Student: How does a small binder cover an exposed greasy patch, where a helix meets a strand, while also satisfying the polar groups around it? The target is a peptidase S24/S26A/S26B/S26C domain-containing protein from Oscillospiraceae.

Target sequence: MSEKVSLNDMAPVIRDALDNHGEVSFVSAGRSMLPLIRDRKDTITLVKPKKAIKPGDIVFYQRDNGQFVLHRVMFINSGAFVMRGDNQWDNEYNIRSDQIIGVLKSFERDGKVHNVTDSDYLMYVKFLSVIRFIRKTYYGFKSKVYKFVKYLVKR

Starting 66-residue minibinder: MEEVPPDSPALRRVMERLREKYKDVKLAKRSPNYFIVAARDGNAFLVDKDGEILARFRGYPALFKK

The two are predicted to dock like this:
Amino acid sequence: MSEKVSLNDMAPVIRDALDNHGEVSFVSAGRSMLPLIRDRKDTITLVKPKKAIKPGDIVFYQRDNGQFVLHRVMFINSGAFVMRGDNQWDNEYNIRSDQIIGVLKSFERDGKVHNVTDSDYLMYVKFLSVIRFIRKTYYGFKSKVYKFVKYLVKR
Amino acid sequence: MEEVPPDSPALRRVMERLREKYKDVKLAKRSPNYFIVAARDGNAFLVDKDGEILARFRGYPALFKK
Repeated sequence: MSEKVSLNDMAPVIRDALDNHGEVSFVSAGRSMLPLIRDRKDTITLVKPKKAIKPGDIVFYQRDNGQFVLHRVMFINSGAFVMRGDNQWDNEYNIRSDQIIGVLKSFERDGKVHNVTDSDYLMYVKFLSVIRFIRKTYYGFKSKVYKFVKYLVKR
Repeated sequence: MEEVPPDSPALRRVMERLREKYKDVKLAKRSPNYFIVAARDGNAFLVDKDGEILARFRGYPALFKK
């Protein structure tokens, strides 16, 4: 059992694949793009960055601390990108274009490939704010119920 | 076989599995932490030393005579 191959080990291959072969696919990790892309279940396919990355695009980038992130472009402010995960509330500011490794083309979940041009995906994006609100309310309630149950069991 | 370059049993196993699906595969790159296995159909696979496929990308068409 090997835990040695990390995204840092994979990054040169990912960059080379995007630069010289056009696209790369791998299993996504993290919960920040829920409900769209599930942690360690769904496969993402990236292509090299478009010259005109726009709000709504999902990009794979590397923070200055070395972390690799897959988040949505919320807007562009004075040439810098502002990012946010679909499952997050806080924006991440000052992402530079040279930090962007690839742009999401498609993802695969439950055996079905979803392109970012598909109508069901575009519907999700259109209603994303409603989806985020419903999820926040649901999990906020669930968390309170869990804490209450935990309190009762502890006692 | 001391004169034969070492091959990982995990690499042989993953190449056999990939050959079943993609028919014709070749080792495109060997590195200390990973392998790249290319298929004739245009796929290439990043494989760890334990045989797990970590990534898929467009392959190495020059390895396969057209």

Tutor: It needs to match both shape and chemistry. Every structure and binding effect here is a computed prediction rather than a measurement. Each mutant carries swaps in the binder and is compared with the parent sequence, the best design so far.

Student: Asp50→Trp/Arg58→Glu: good idea or bad idea? Loop residue Asp50 grazes target Ser2, and Arg58, on the binder's fourth strand, rests against target His21.

Tutor: Bad idea; predicted binding drops sharply. No reliable bound arrangement emerges, and this pair alone can't show which swap is responsible.

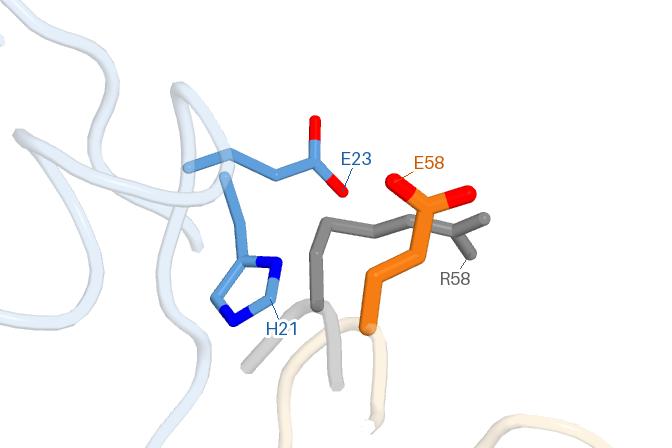
Arg58→Glu is shown with the old side chain in gray, the new one in orange, and target His21 and Glu23 in blue. Throughout, dashed lines are the polar contacts of just the one model drawn; the description keeps to bonds found in a majority of the models.

Student: Would you keep Leu46→Phe/Leu54→Phe or drop it? Leu46, on the third strand, touches target Met10 and Val13, while Leu54, on the fourth, touches target Val5 and Met10.

Tutor: Drop it; modelled binding suffers badly, with no convincing complex. Both positions stay hydrophobic, so one or both rings may simply be too bulky.

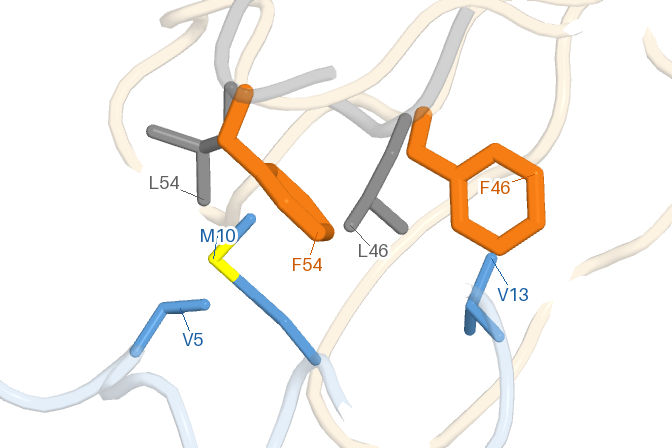
Leu46→Phe/Leu54→Phe is overlaid on the parent's pose near target Val5, Met10 and Val13.

Student: Is Phe57→Met likely to hurt? This fourth-strand ring lies against target Val13, Ala17, His21 and Val24.

Tutor: No, the predicted interaction stays about the same, so the parent sequence stands. Methionine keeps those contacts except His21, and binder Asp50 gains a salt bridge to target Lys4. A flexible nonpolar chain apparently can stand in for the ring.

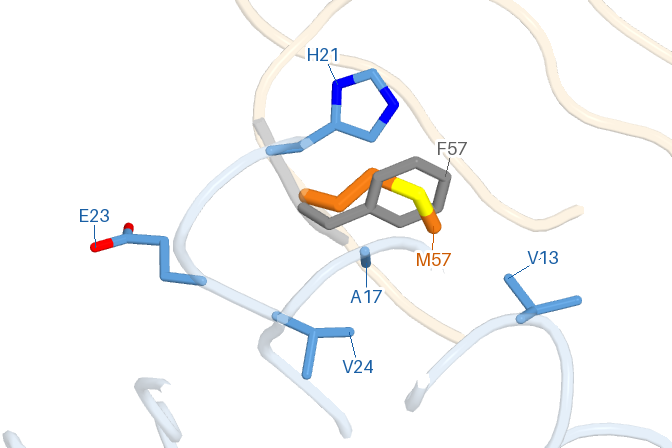
Phe57→Met appears with target Val13, Ala17, His21 and Val24.

Student: Tell me if Arg58→Glu alone, at the contact with target His21, compromises binding.

Tutor: Yes, predicted binding is severely compromised, and the binder finds no dependable placement. The new negative charge may be repelled by nearby target Glu23.

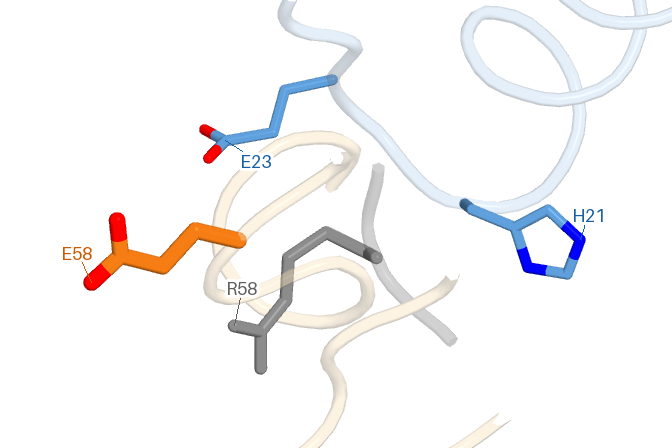
Arg58→Glu is overlaid on the parent's pose beside target His21 and Glu23.

Student: Is Tyr34→Ala/Phe57→Asp a good idea? Second-strand Tyr34 leans on target Val13, part of the patch Phe57 covers.

Tutor: A bad one; computed binding falls steeply, leaving no credible complex. Removing two rings and putting a charge against nonpolar surface is probably costly, though the effects can't be separated.

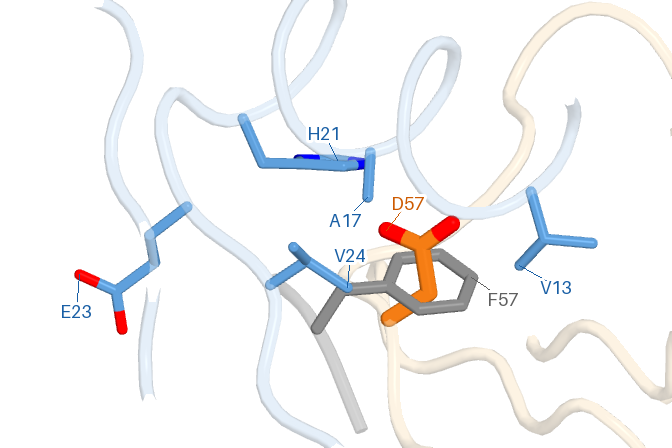
Phe57→Asp is shown among target Val13, Ala17, His21 and Val24.

Student: Keep or drop Ala55→Gly/Phe57→Leu? Besides replacing that same ring, it trims fourth-strand Ala55, which only brushes target Met10, Val24, Ser25 and Phe26.

Tutor: Drop it; binding is expected to suffer greatly, and the docking is uncertain. Glycine may loosen the strand, leucine may fit poorly, or both.

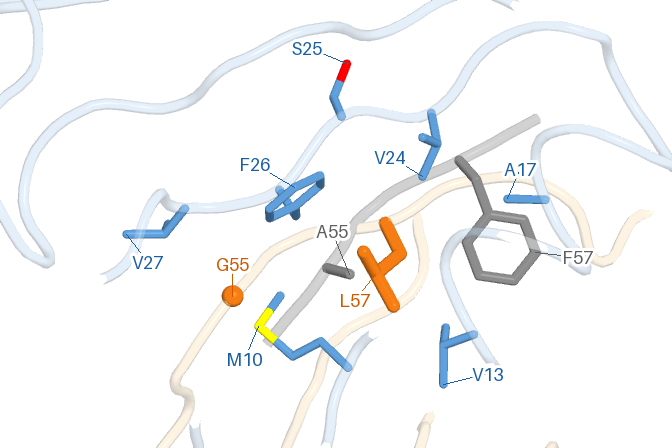
Ala55→Gly/Phe57→Leu appears with target Met10, Val13, Ala17, Val24 and Phe26.

Student: Would Ala55→Arg, at that lightly touching position, hurt the interaction?

Tutor: Yes, it is predicted to hurt a great deal, with no trustworthy pose. The neighbouring target surface is largely hydrophobic and probably can't compensate for burying a charge.

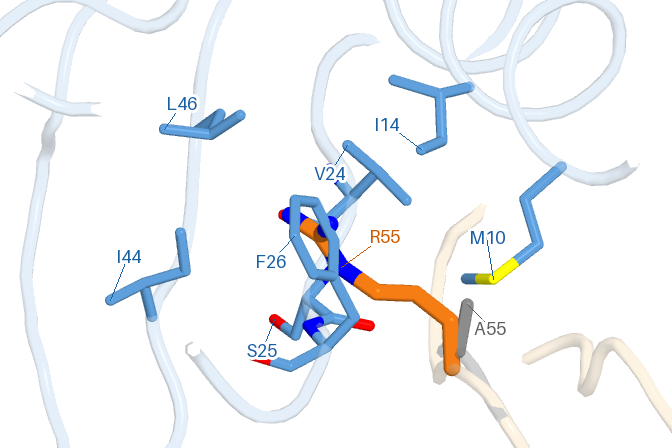
Ala55→Arg is overlaid on the parent's pose near target Met10, Ile14, Val24 and Phe26.

Student: Does Arg56→Ile compromise binding? Fourth-strand Arg56 lies against target Ser25, and their backbones share a hydrogen bond.

Tutor: Yes, modelled binding is heavily compromised, and no clear complex forms. Isoleucine could make the same backbone bond, so the contacts don't readily explain this.

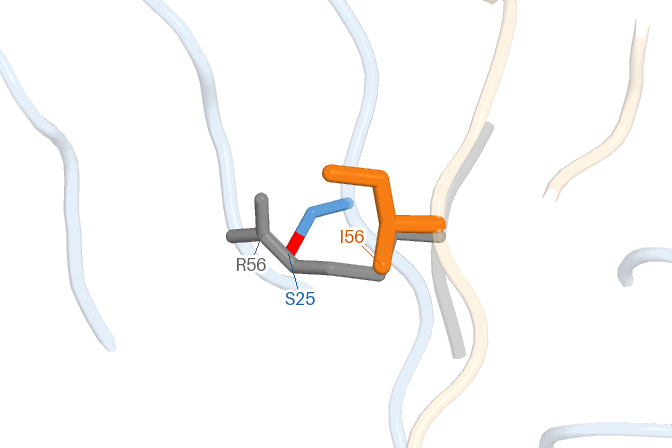
Arg56→Ile is shown beside target Ser25.

Student: Leu46→Gln, where leucine meets target Met10 and Val13: good idea or bad?

Tutor: Bad; predicted affinity plunges, and the binder has no settled position. A polar amide likely gives up water there without finding replacement hydrogen bonds.

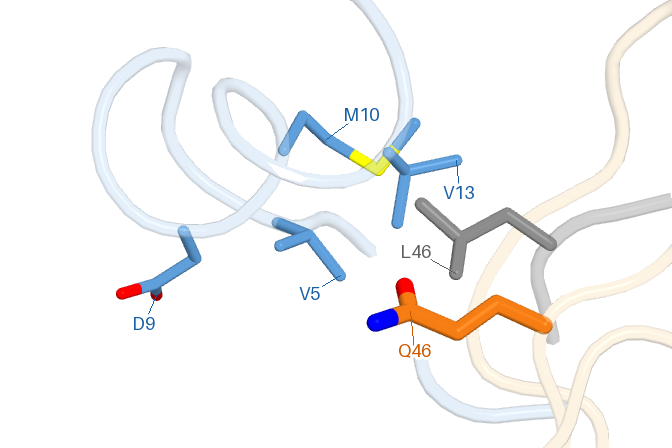
Leu46→Gln appears with target Val5, Asp9, Met10 and Val13.

Student: Would you keep Ala55→Leu? Again, the alanine just skims target Met10, Val24, Ser25 and Phe26.

Tutor: Keep it; predicted binding improves greatly, and this becomes the parent sequence. Leu55 nestles against target Met10, Val13, Ile14, Val24 and Phe26, probably filling a hydrophobic hollow between helix and strand.

Binder Asn33 and Tyr34 now touch target Val5, and Asn33 hydrogen-bonds to target Asp9. Binder Tyr34, Arg56 and Arg58 lose their packing against target Val13, Ser25 and His21, respectively.

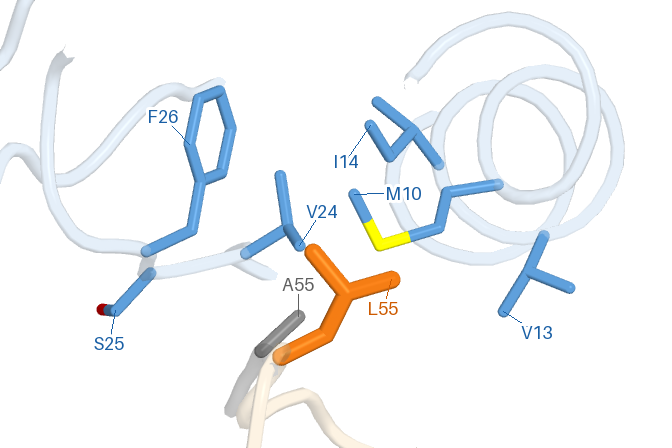
Ala55→Leu is shown among target Met10, Val13, Ile14, Val24 and Phe26.

Student: Is Phe57→Leu likely to hurt this parent, where the ring contacts target Val13, Ala17 and Val24?

Tutor: Yes, the computed interaction is far worse, with no reliable docking. Since methionine is tolerated in the starting design, shape seems to matter beyond greasiness.

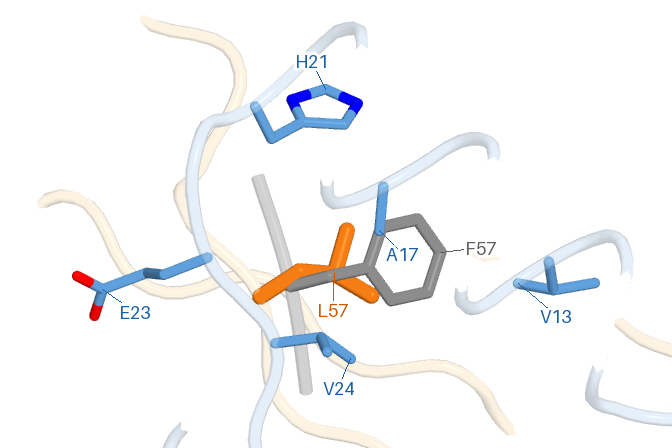
Phe57→Leu appears with target Val13, Ala17 and Val24.

Student: Tell me if Arg56→His/Phe57→Ile compromises binding. Arg56 has its backbone bond to target Ser25, and Phe57 covers the same patch.

Tutor: It doesn't; it greatly strengthens predicted binding, and both swaps enter the parent sequence. His56 keeps the backbone bond, while Ile57 packs only against target Ala17. Binder Tyr34 regains target Val13, binder Arg58 pairs its backbone with target Glu23, and binder Tyr60 hydrogen-bonds to target Asp16. Compact, strand-favoring isoleucine may let the strands pair more closely, but neither swap can take the credit alone.

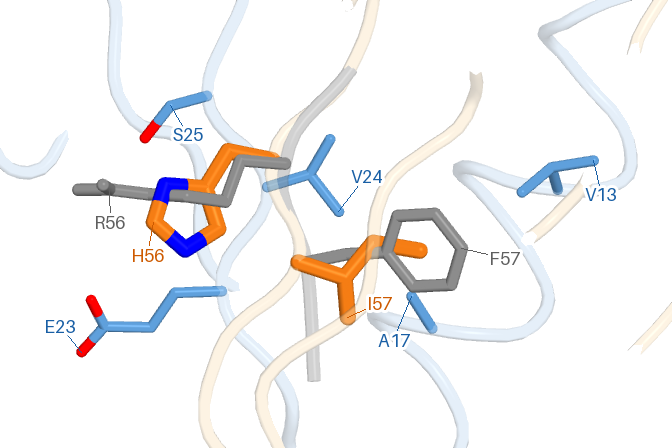
Arg56→His/Phe57→Ile is shown near target Val13, Ala17, Glu23 and Ser25.

Student: Good idea or bad: Ile57→Tyr, at that contact with target Ala17?

Tutor: Bad; modelled binding drops a long way. Tyrosine reaches target Val13, Ala17 and Val24, but binder Leu55 loses target Val24, and binder Tyr60 loses a hydrogen bond to target Asn20. The larger ring seems to gain contacts at its neighbours' expense.

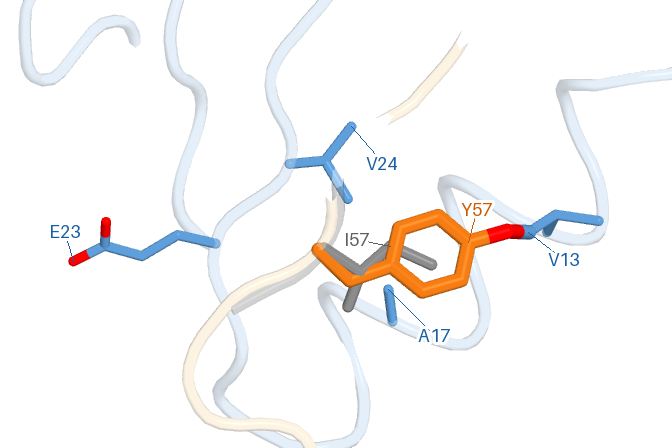
Ile57→Tyr appears with target Val13, Ala17, Glu23 and Val24.

Student: Do you keep or drop Leu55→Tyr/Arg58→Tyr? Leu55 occupies the hydrophobic hollow, and Arg58 hydrogen-bonds to target Glu23 and Ser25.

Tutor: Drop it; expected binding suffers severely, and no convincing arrangement remains. Tyrosine may overfill the hollow, though losing the arginine could also matter.

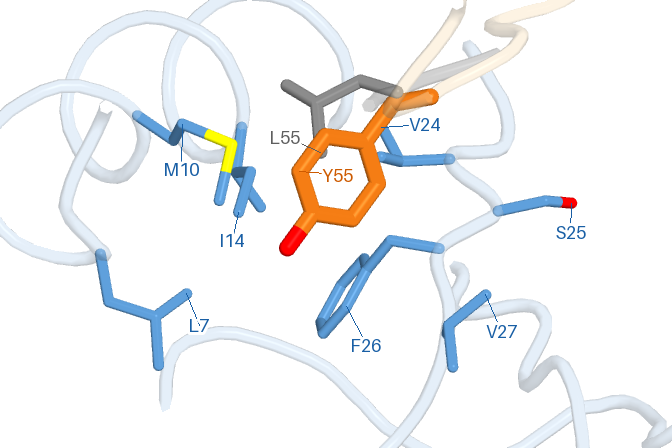
Leu55→Tyr is overlaid on the parent's pose among target Met10, Ile14, Val24 and Phe26.

Student: Is Tyr60→Ser likely to hurt? This loop tyrosine lies across target Asp16, Ala17 and Asn20, hydrogen-bonding to Asp16 and Asn20.

Tutor: Yes, predicted binding weakens, so tyrosine stays. Serine merely grazes target Ala17, Asn20 and Gly22. Binder Arg58 gains a salt bridge to target Glu23, but binder Asn33 and Tyr34 lose their packing against target Val5 and Val13, respectively. Serine is presumably too short to deliver its hydroxyl to the same partners.

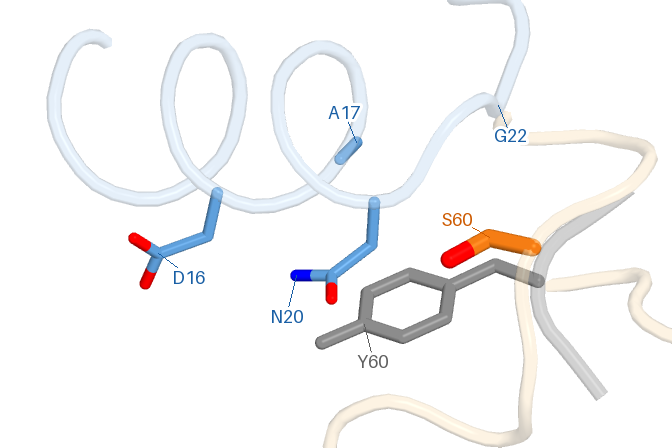
Tyr60→Ser is shown with target Asp16, Ala17, Asn20 and Gly22.

Student: Does Pro32→Met compromise binding? This loop proline has no consistent contact with the target.

Tutor: No, computed binding is intact and about the same, so the parent sequence stands. Methionine makes no lasting contact either, which probably explains it.

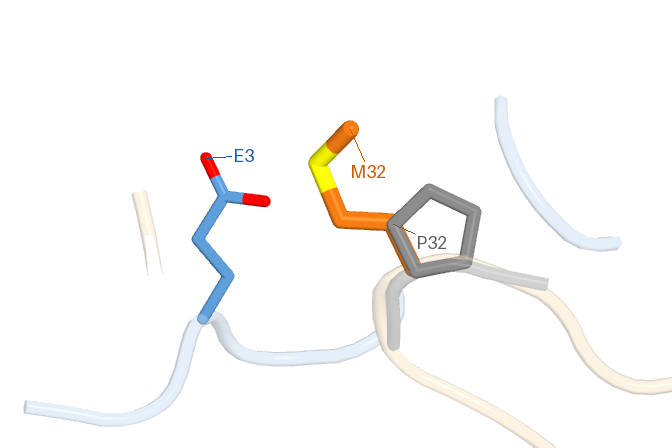
Pro32→Met appears with target Glu3.

Student: Which design comes out best overall?

Tutor: The one carrying Ala55→Leu/Arg56→His/Phe57→Ile. It is predicted to bind far better than the starting design, with a confidently modelled interface.

Final sequence: MEEVPPDSPALRRVMERLREKYKDVKLAKRSPNYFIVAARDGNAFLVDKDGEILLHIRGYPALFKK

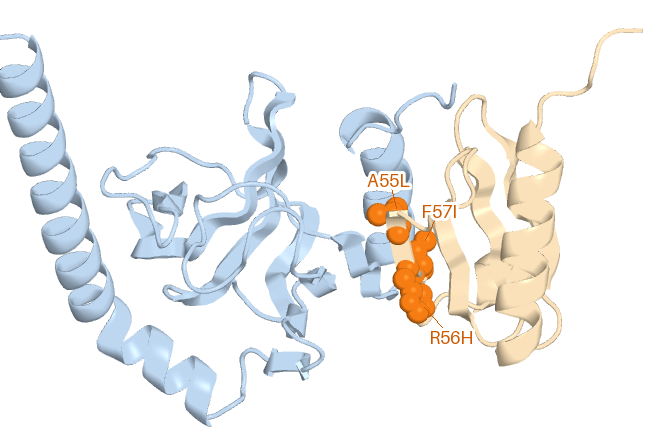
The whole final complex is shown with the target in pale blue, the binder in pale orange, and the side chains changed by Ala55→Leu/Arg56→His/Phe57→Ile as orange spheres.

Student: So what does this target want from a binder?

Tutor: The predictions favor a closely fitted aliphatic centre. Binder Leu55 sits between the target's helix and strand, while binder Tyr34, Ile36, Leu46 and Leu54 together cover target Val5, Met10 and Val13. Binder Ile57, favored in combination with His56, meets target Ala17.

Around that centre they favor hydrogen bonds: the backbones of binder His56 and Arg58 pair with target Ser25 and Glu23, binder Asn33 reaches target Asp9, and the long Tyr60 side chain reaches target Asp16 and Asn20.

In the binder, they disfavor glutamine at 46, arginine at 55, isoleucine at 56, leucine or tyrosine at 57, glutamate at 58, serine at 60, and phenylalanines at 46 and 54 together. Aim for nonpolar side chains that fill the available space without crowding out the hydrogen bonds beside them.